The target is ADP-ribosyl cyclase/cyclic ADP-ribose hydrolase from Myrtoideae.

Target sequence: MEHLEGKSLPHGGESSSSSRRDYEVFLNFRGPDTRLTITDSLYGAMIRAGICVFKDDEELRVGEEIGGELLRAISNSKIYIPIFSKDYASSKWCLRELAYMVECRKRGEKVILPIFYGVDASDLKLKTGLYGKALRKHKRQSGEETAKQWEEALREVARIKGWNLTDHG

Starting binder sequence: GFTREEIVKIIILKVLTKTNIVYLGNNSDDPAIHRLYPREMRFLRESDSIPELERVLREMNALTEEFLRKAAQ

The predicted pose of the binder on its target:
């Protein structure tokens, strides 16, 4: 009876609520690795189920707007879903977000639901070398203390029970 | 009912198990999944029959779609 798709509304563009939206879920992922395989599927399923989810590729302008919107999206979300992939640790953006999510979890009622997409906990614990080259590069570029914070965040999340998926399905 | 966290876990499992019955069996100990599919999860753990496991997975997928449709209301 209700939802006549795309018909009854004389619509101009709107998004008036986006600047003050309270998200339930924060997706943390490396787009080139995961967007067309798992991230878009997960995002779409959450949207269809009525879950308010932040997916920063769509909500942030290119050009790295680091501001209150991102930090508020993380701090206000109750559920964090980091999707770890082969080249995840090459993204300083992903690691910065991950470190903040780990800090927010320590302070409150937050849940981290990690997905290990083609990687596993030993990779995050830096026991296999998969992330080693990227983290050594970050140490050179961003400093030893920052790199240590990111390594510890990876180890913390590696201890959380999550979902493991190989690239082969 | 189910909490928002439990709904998200069900969504994750559905997305990740769409084509992989072995993954479901190995990652299916979440209480919310057991509450949604109590009989089906027991069969998945106890059955050695691949056709039976595939049938149960299809039934679970149909139930999950209905559950998520209702949750969106």
């Amino acid at each position: 009876m209700e939802h006549l798709e795309g018909k009854s509304l004389p619509h101009g563009g709107e998004s008036s609520s986006s600047s003050r939206r309270d998200y339930e879920v924060f997706l943390n992922f490396r787009g080139p690795d995961t967007r067309l395989t798992i991230t878009d599927s997960l995002y779409g399923a959450m949207i269809r189920a009525g879950i308010c989810v932040f997916k920063d590729d769509e909500e942030l302008r290119v050009g790295e707007e680091i501001g209150g919107e991102l930090l508020r999206a993380i701090s206000n979300s109750k559920i964090y879903i980091p999707i770890f992939s082969k080249d995840y640790a090459s993204s300083k953006w992903c690691l910065r977000e991950l470190a903040y999510m780990v800090e927010c979890r320590k302070r409150g009622e937050k849940v981290i639901l990690p997905i290990f997409y083609g990687v596993d906990a030993s990779d995050l614990k830096l026991k296999t070398g998969l992330y080693g080259k990227a983290l050594r590069k970050h140490k050179r570029q961003s400093g030893e203390e920052t790199a240590k914070q990111w390594e510890e965040a990876l180890r913390e999340v590696a201890r959380i029970k999550g979902w493991n998926l190989t690239d082969h399905g | 009912g189910f909490t928002r966290e439990e709904i998200v876990k069900i969504i994750i499992l559905k997305v990740l198990t769409k084509t992989n019955i072995v993954y479901l069996g190995n990652n299916s100990d979440d209480p919310a999944i057991h509450r949604l599919y109590p009989r089906e999860m027991r069969f998945l753990r106890e059955s050695d029959s691949i056709p039976e496991l595939e049938r149960v997975l299809r039934e679970m997928n149909a139930l999950t779609e209905e559950f998520l449709r209702k949750a969106a209301q």

All structures and outcomes here came from prediction, and none was measured.

The first mutant, F2P+T19D+R45Q, changed binder residues in a loop, helix 1 and helix 2, respectively, none in steady contact with the target. It outperformed the starting design in silico and became the running best. The new side chains made no lasting contacts either, so the gain has no clear explanation. Elsewhere, binder Leu13 settled against target Trp163, while binder Tyr23 left Trp163 and Asn164.

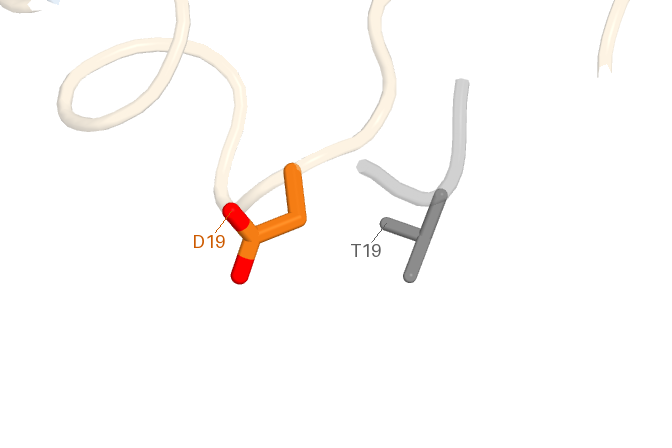
T19D, with the old binder laid onto the new pose and no target residue close enough to draw; close-ups show old side chains in gray, new ones in orange and target residues in blue. These views use one predicted model apiece and draw its polar contacts as dashes; the text counts only contacts that most of the models share.

K18Q+D29N+A71G altered a loop aspartate that formed a salt bridge with target Lys161, along with Lys18 and Ala71, which grazed target Gly169 and Ala49. The mutant was predicted to be strongly deleterious. None of the replacements held a contact, and binder Leu13 lost target Trp163. Neutralizing Asp29 may have mattered, though the other edits could share the blame.

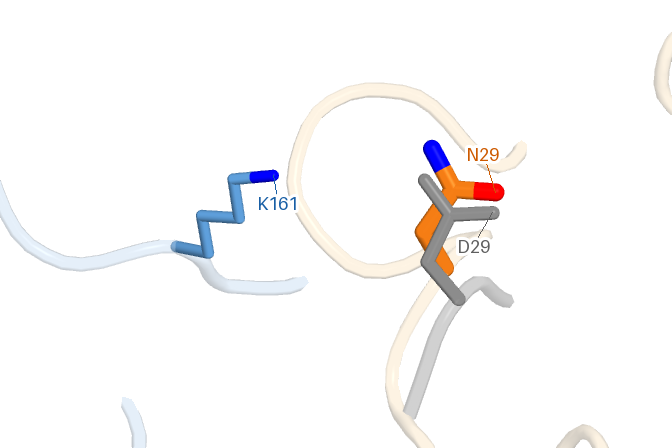
D29N beside target Lys161.

R4S+E5A+V15A shortened side chains along helix 1. Arg4 had paired with target Glu24 and hydrogen-bonded to the Gly50 backbone, Glu5 had rested on target Val111, and Val15 on target Ser41 and Leu42. This mutant underperformed in silico. Ser4 still hydrogen-bonded to Glu24, Ala5 met target Ile79, and Ala15 kept only Leu42. Binder Ile12 also lost target Leu42 and Ile81, suggesting that the trimmed helix fitted less snugly.

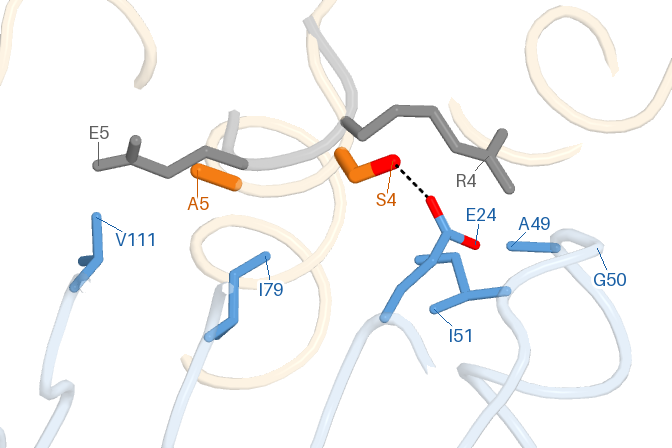
R4S and E5A with target Glu24, Gly50, Ile79 and Val111.

I11M+I12D+L16A addressed the middle of that helix. Ile11 had lain against target Ala45 and Met46, Ile12 among target Leu42, Ile81, Leu113, Ile115 and Trp163, and Leu16 against target Ile38, Ile115, Trp163 and Leu165. The combination was predicted to be severely deleterious, and the binder could no longer be placed reliably. Burying a carboxylate among nonpolar side chains is costly, making Asp12 the likeliest culprit, and Ala16 would probably have left a cavity.

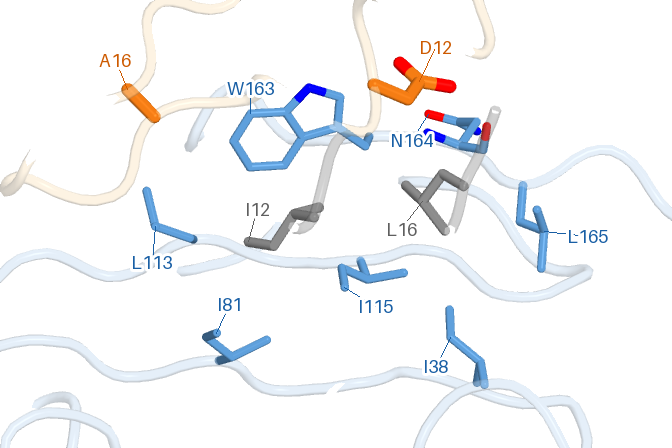
I12D and L16A, laid onto the earlier design's pose, with target Ile38, Leu113, Ile115, Trp163 and Leu165.

D48N+S49D moved a negative charge along a binder loop, between positions with no stable hold on the target. In silico, it underperformed the running best. The loop still made no contact, but binder Lys14 came near the like-charged target Arg48, and binder Ile12 lost target Leu42. Any effect of the loop was presumably indirect.

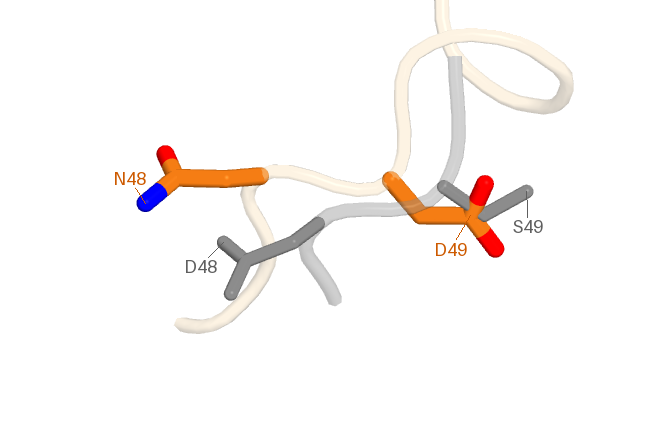
D48N and S49D, with the old binder laid onto the new pose and no target residue near enough to draw.

In D29Q+A72Y, the old residues were Asp29, the partner of target Lys161, and Ala72, which lay against target Ala49 with a hydrogen bond between their backbones. The pair was predicted to be deleterious. Tyr72 stayed on Ala49 and bonded to its backbone, whereas Gln29 found no partner. Both neutral replacements of Asp29 had thus accompanied a decline, suggesting that its charge helped this design, though neither was tested alone.

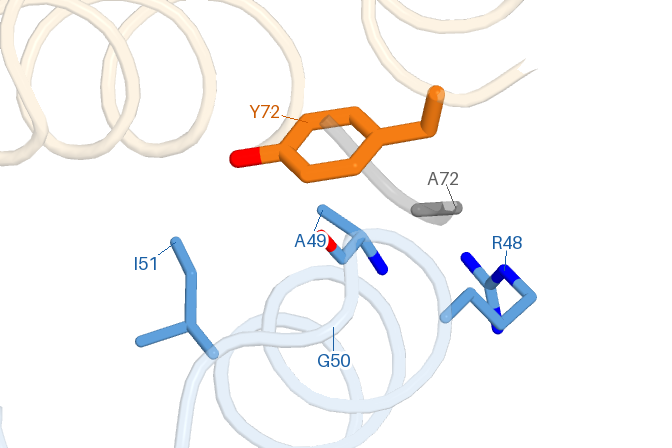
A72Y with target Arg48, Ala49, Gly50 and Ile51.

I11V+L16E returned to Ile11, over target Ala45 and Met46, and Leu16, in the hydrophobic patch around target Ile38 and Ile115. The mutant underperformed badly in silico, yielding no trustworthy binding mode. Valine removes only a methylene group, so the more plausible cause was the charge that Glu16 brought to a nonpolar site.

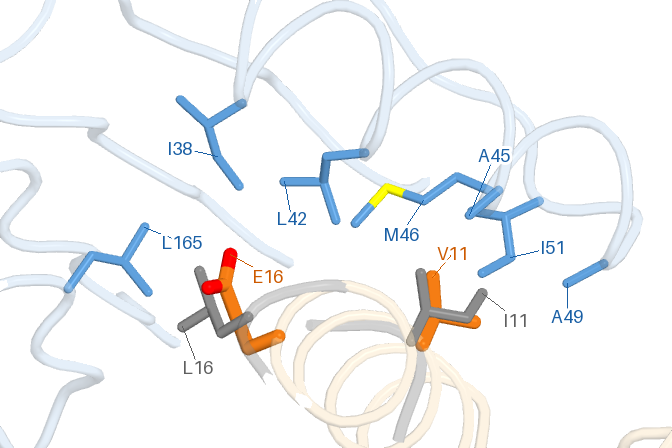
I11V and L16E with target Ile38, Leu42, Ala45, Met46 and Leu165.

T17I+S49D changed a helix 1 threonine and a loop serine, neither in regular contact with the target. It was predicted to be strongly beneficial and became the running best, retaining the first mutant's edits. Neither new residue engaged the target. Instead, binder Asp19 now leaned on target Leu165 and hydrogen-bonded to His168, which binder Tyr23 also reached. The bridge from binder Asp29 to target Lys161 disappeared, so it was evidently dispensable here. Ile17 may have altered packing within the binder, but S49D had previously been tried only alongside D48N, and the credit cannot be divided.

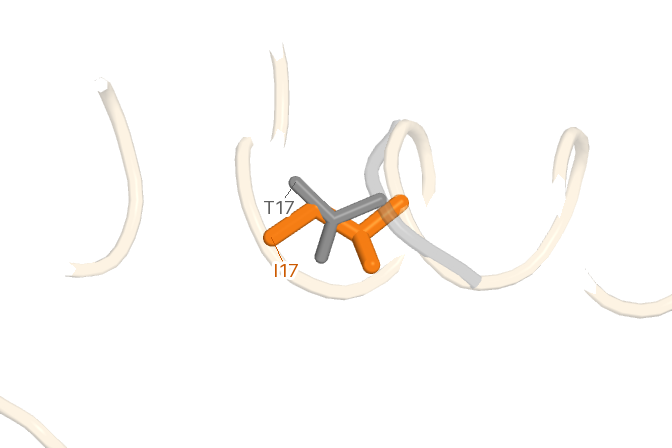
T17I, with no target residue within drawing range.

I7T+Y23R replaced Ile7, which brushed target Ile51, and Tyr23, now resting on target His168. The prediction was deleterious. Thr7 still brushed Ile51, and Arg23 kept His168 while adding a salt bridge to target Asp167 and a hydrogen bond to the Thr166 backbone. However, binder Asp19 lost its bond to His168, and binder Asn61 lost bonds to Thr166. The arginine may have disrupted a better arrangement than the one it created.

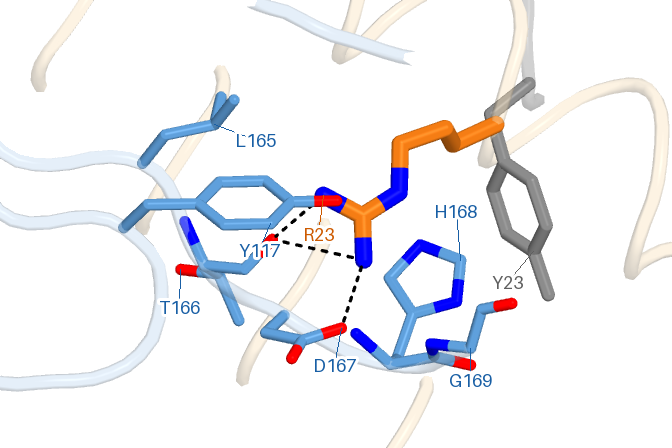
Y23R with target Leu165, Thr166, Asp167 and His168.

L16M+Y23S exchanged the leucine nestled against target Ile38, Ile115 and Leu165, and the tyrosine on target His168. It underperformed the running best in silico. Met16 kept Leu165 but traded both isoleucines for target Trp163 and Asn164. Ser23 hydrogen-bonded to His168, while binder Asn61 lost bonds to target Thr166 and binder Leu68 left His168. Either a poorer fit at position 16 or the missing ring could account for this.

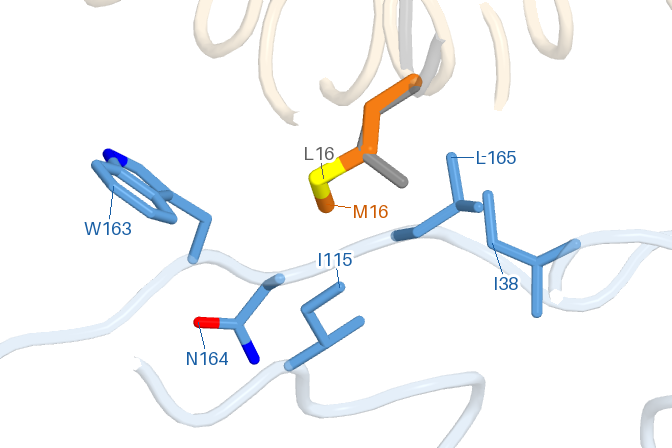
L16M with target Ile38, Ile115, Trp163, Asn164 and Leu165.

E54R+E65R+L68Y probed helix 3. Glu54 had formed a salt bridge with target Lys161 and a hydrogen bond with Trp163, Glu65 had bonded to target Thr166, and Leu68 had touched target His168. These edits were predicted to be deleterious. Arg54 put positive charge next to Lys161, Arg65 only skimmed Thr166, and binder Asn61 lost its bonds to that threonine. Tyr68 reached Thr166 and the target's Asp167 backbone, apparently too little to offset the repulsion and lost bonds.

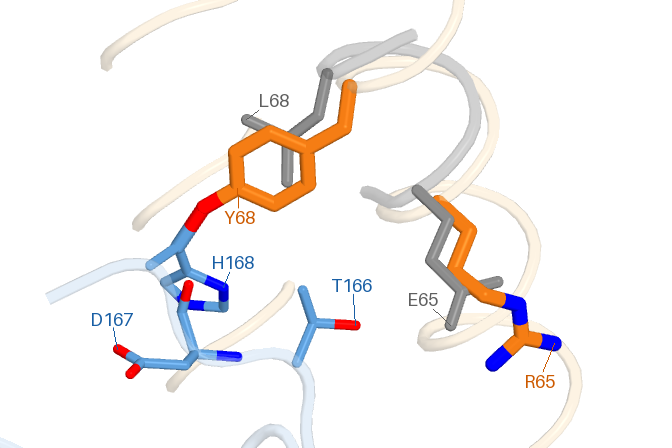
L68Y and E65R with target Thr166, Asp167 and His168.

I7T+I11L revisited Ile7, at the fringe of target Ile51, and Ile11, on target Ala45 and Met46. The mutant was predicted to be neutral, and the running best stayed. Thr7 kept its glancing contact, and Leu11 retained Met46 alone, probably enough for a side chain of the same size and character. This tolerance of Thr7 also pointed to Arg23 as the earlier liability.

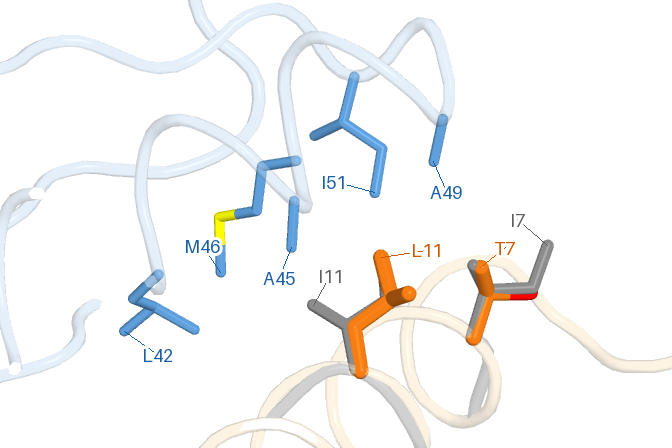
I11L and I7T with target Leu42, Ala45, Met46, Ala49 and Ile51.

N61Y+E65Q+L68N replaced Asn61, which touched target Leu165 and hydrogen-bonded to Asn164 and Thr166, together with Glu65 on Thr166 and Leu68 on target His168. It performed about as well as the running best in silico and was not kept. Tyr61 lay along Asn164, Leu165 and Thr166, while Gln65 and Asn68 only grazed Thr166. The ring's broad surface may have compensated for the missing hydrogen bonds.

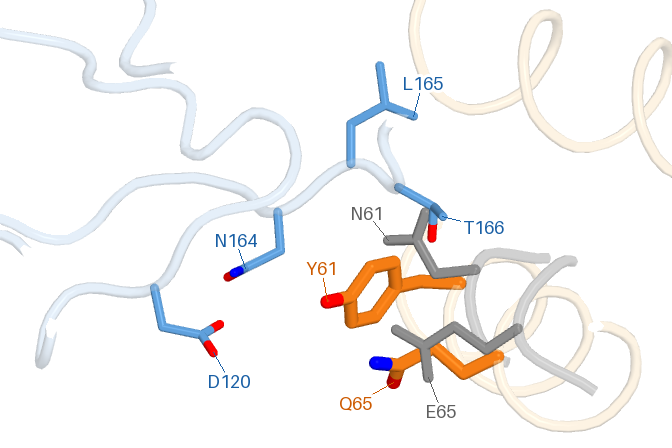
N61Y and E65Q with target Asn164, Leu165 and Thr166.

V8M+V15Y+T64E enlarged Val8, against target Ile79, Val15, against target Ile38, Ser41 and Leu42, and Thr64, against target Thr166 and His168. A large deleterious effect was predicted. Met8 spread to target Val25, Met46 and Ile51, Tyr15 bonded to the Ile38 backbone, and Glu64 bonded to Thr166 and His168. Yet binder Ile12 lost Leu42, and binder Leu16 lost target Ile38 and Ile115. The extra bulk probably pried the central side chains from their seats.

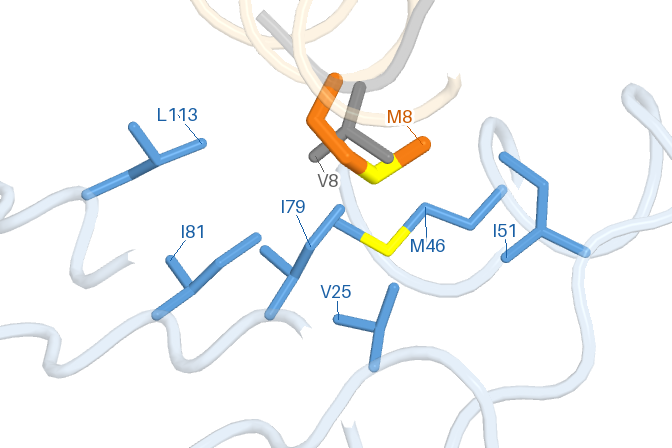
V8M with target Val25, Met46, Ile51 and Ile79.

R4M+Y23F removed the arginine paired with target Glu24 and the hydroxyl of the tyrosine on target His168. The prediction was neutral, leaving the running best unchanged. Met4 found target Ile51 and Ile79, perhaps replacing the salt bridge with hydrophobic contact. Phe23 stayed on His168, suggesting that the ring mattered more than its hydroxyl.

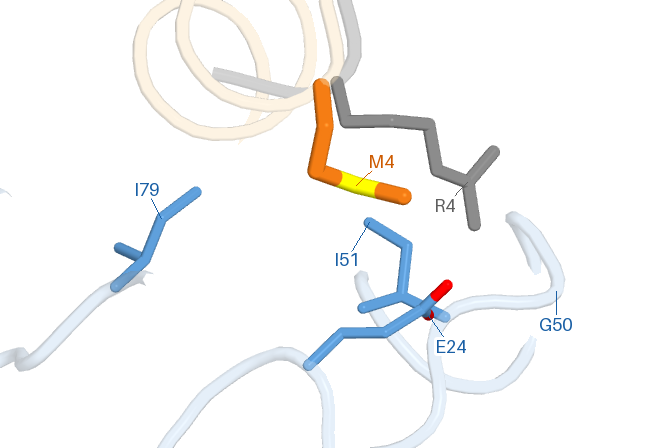
R4M with target Glu24, Gly50, Ile51 and Ile79.

K9P+D19V changed Lys9, which lay across target Leu113 and Trp163, and Asp19, which touched target Leu165 and bonded to His168. The mutant underperformed by a wide margin in silico, and no dependable complex emerged. Proline lacks the backbone amide hydrogen a helix needs and probably distorted helix 1, while valine could not have preserved the bond to His168.

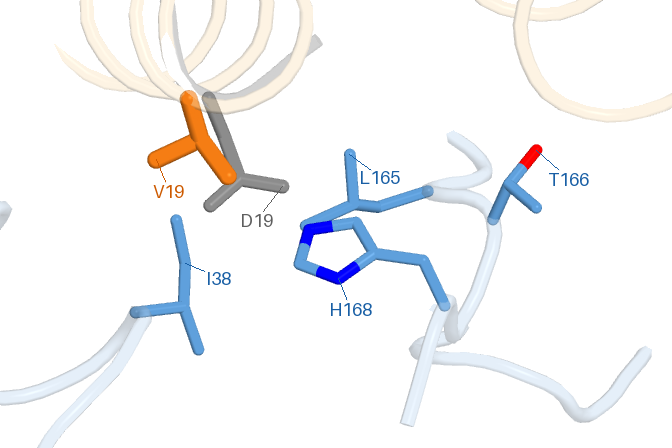
D19V, laid onto the earlier design's pose, with target Ile38, Leu165, Thr166 and His168.

The best design overall was the eighth mutant, carrying F2P+T17I+T19D+R45Q+S49D. It far outperformed the start in silico, with a confidently predicted interface, although Asp19 was its only new residue in steady contact with the target.

Final binder sequence: GPTREEIVKIIILKVLIKDNIVYLGNNSDDPAIHRLYPREMRFLQESDDIPELERVLREMNALTEEFLRKAAQ

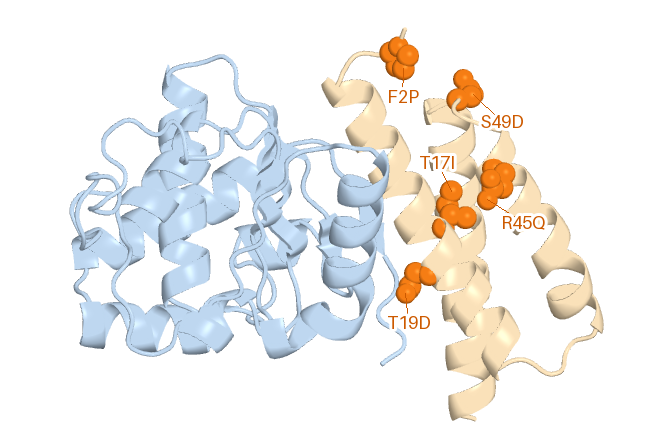
The final complex, with the target in pale blue, the binder in pale orange and side chains that differ from the start as orange spheres.

The predictions favor an unbroken helix laying moderately sized aliphatic side chains onto the target's hydrophobic surface. Binder Ile12 and Leu16 sat at the center, together covering target Ile38, Leu42, Ile81, Leu113, Ile115, Trp163 and Leu165. They were flanked by valines at binder positions 8 and 15, isoleucine or leucine at 11, and Lys9 and Leu13 against target Trp163.

Around this core, the models favor binder Asp19 and an aromatic residue at 23 beside target His168, and an acid at binder position 54 facing target Lys161. Binder position 61 accepted asparagine or tyrosine along target Asn164 to Thr166, and position 4 accepted arginine or methionine. Positions 7, 65 and 68 also tolerated some change.

The predictions argue against charge at binder positions 12 and 16, proline within helix 1, bulky replacements for its valines and positive charge beside target Lys161, though each was tested alongside other edits. Added contacts at the rim were a poor guide, often coming with a worse prediction when established ones were displaced.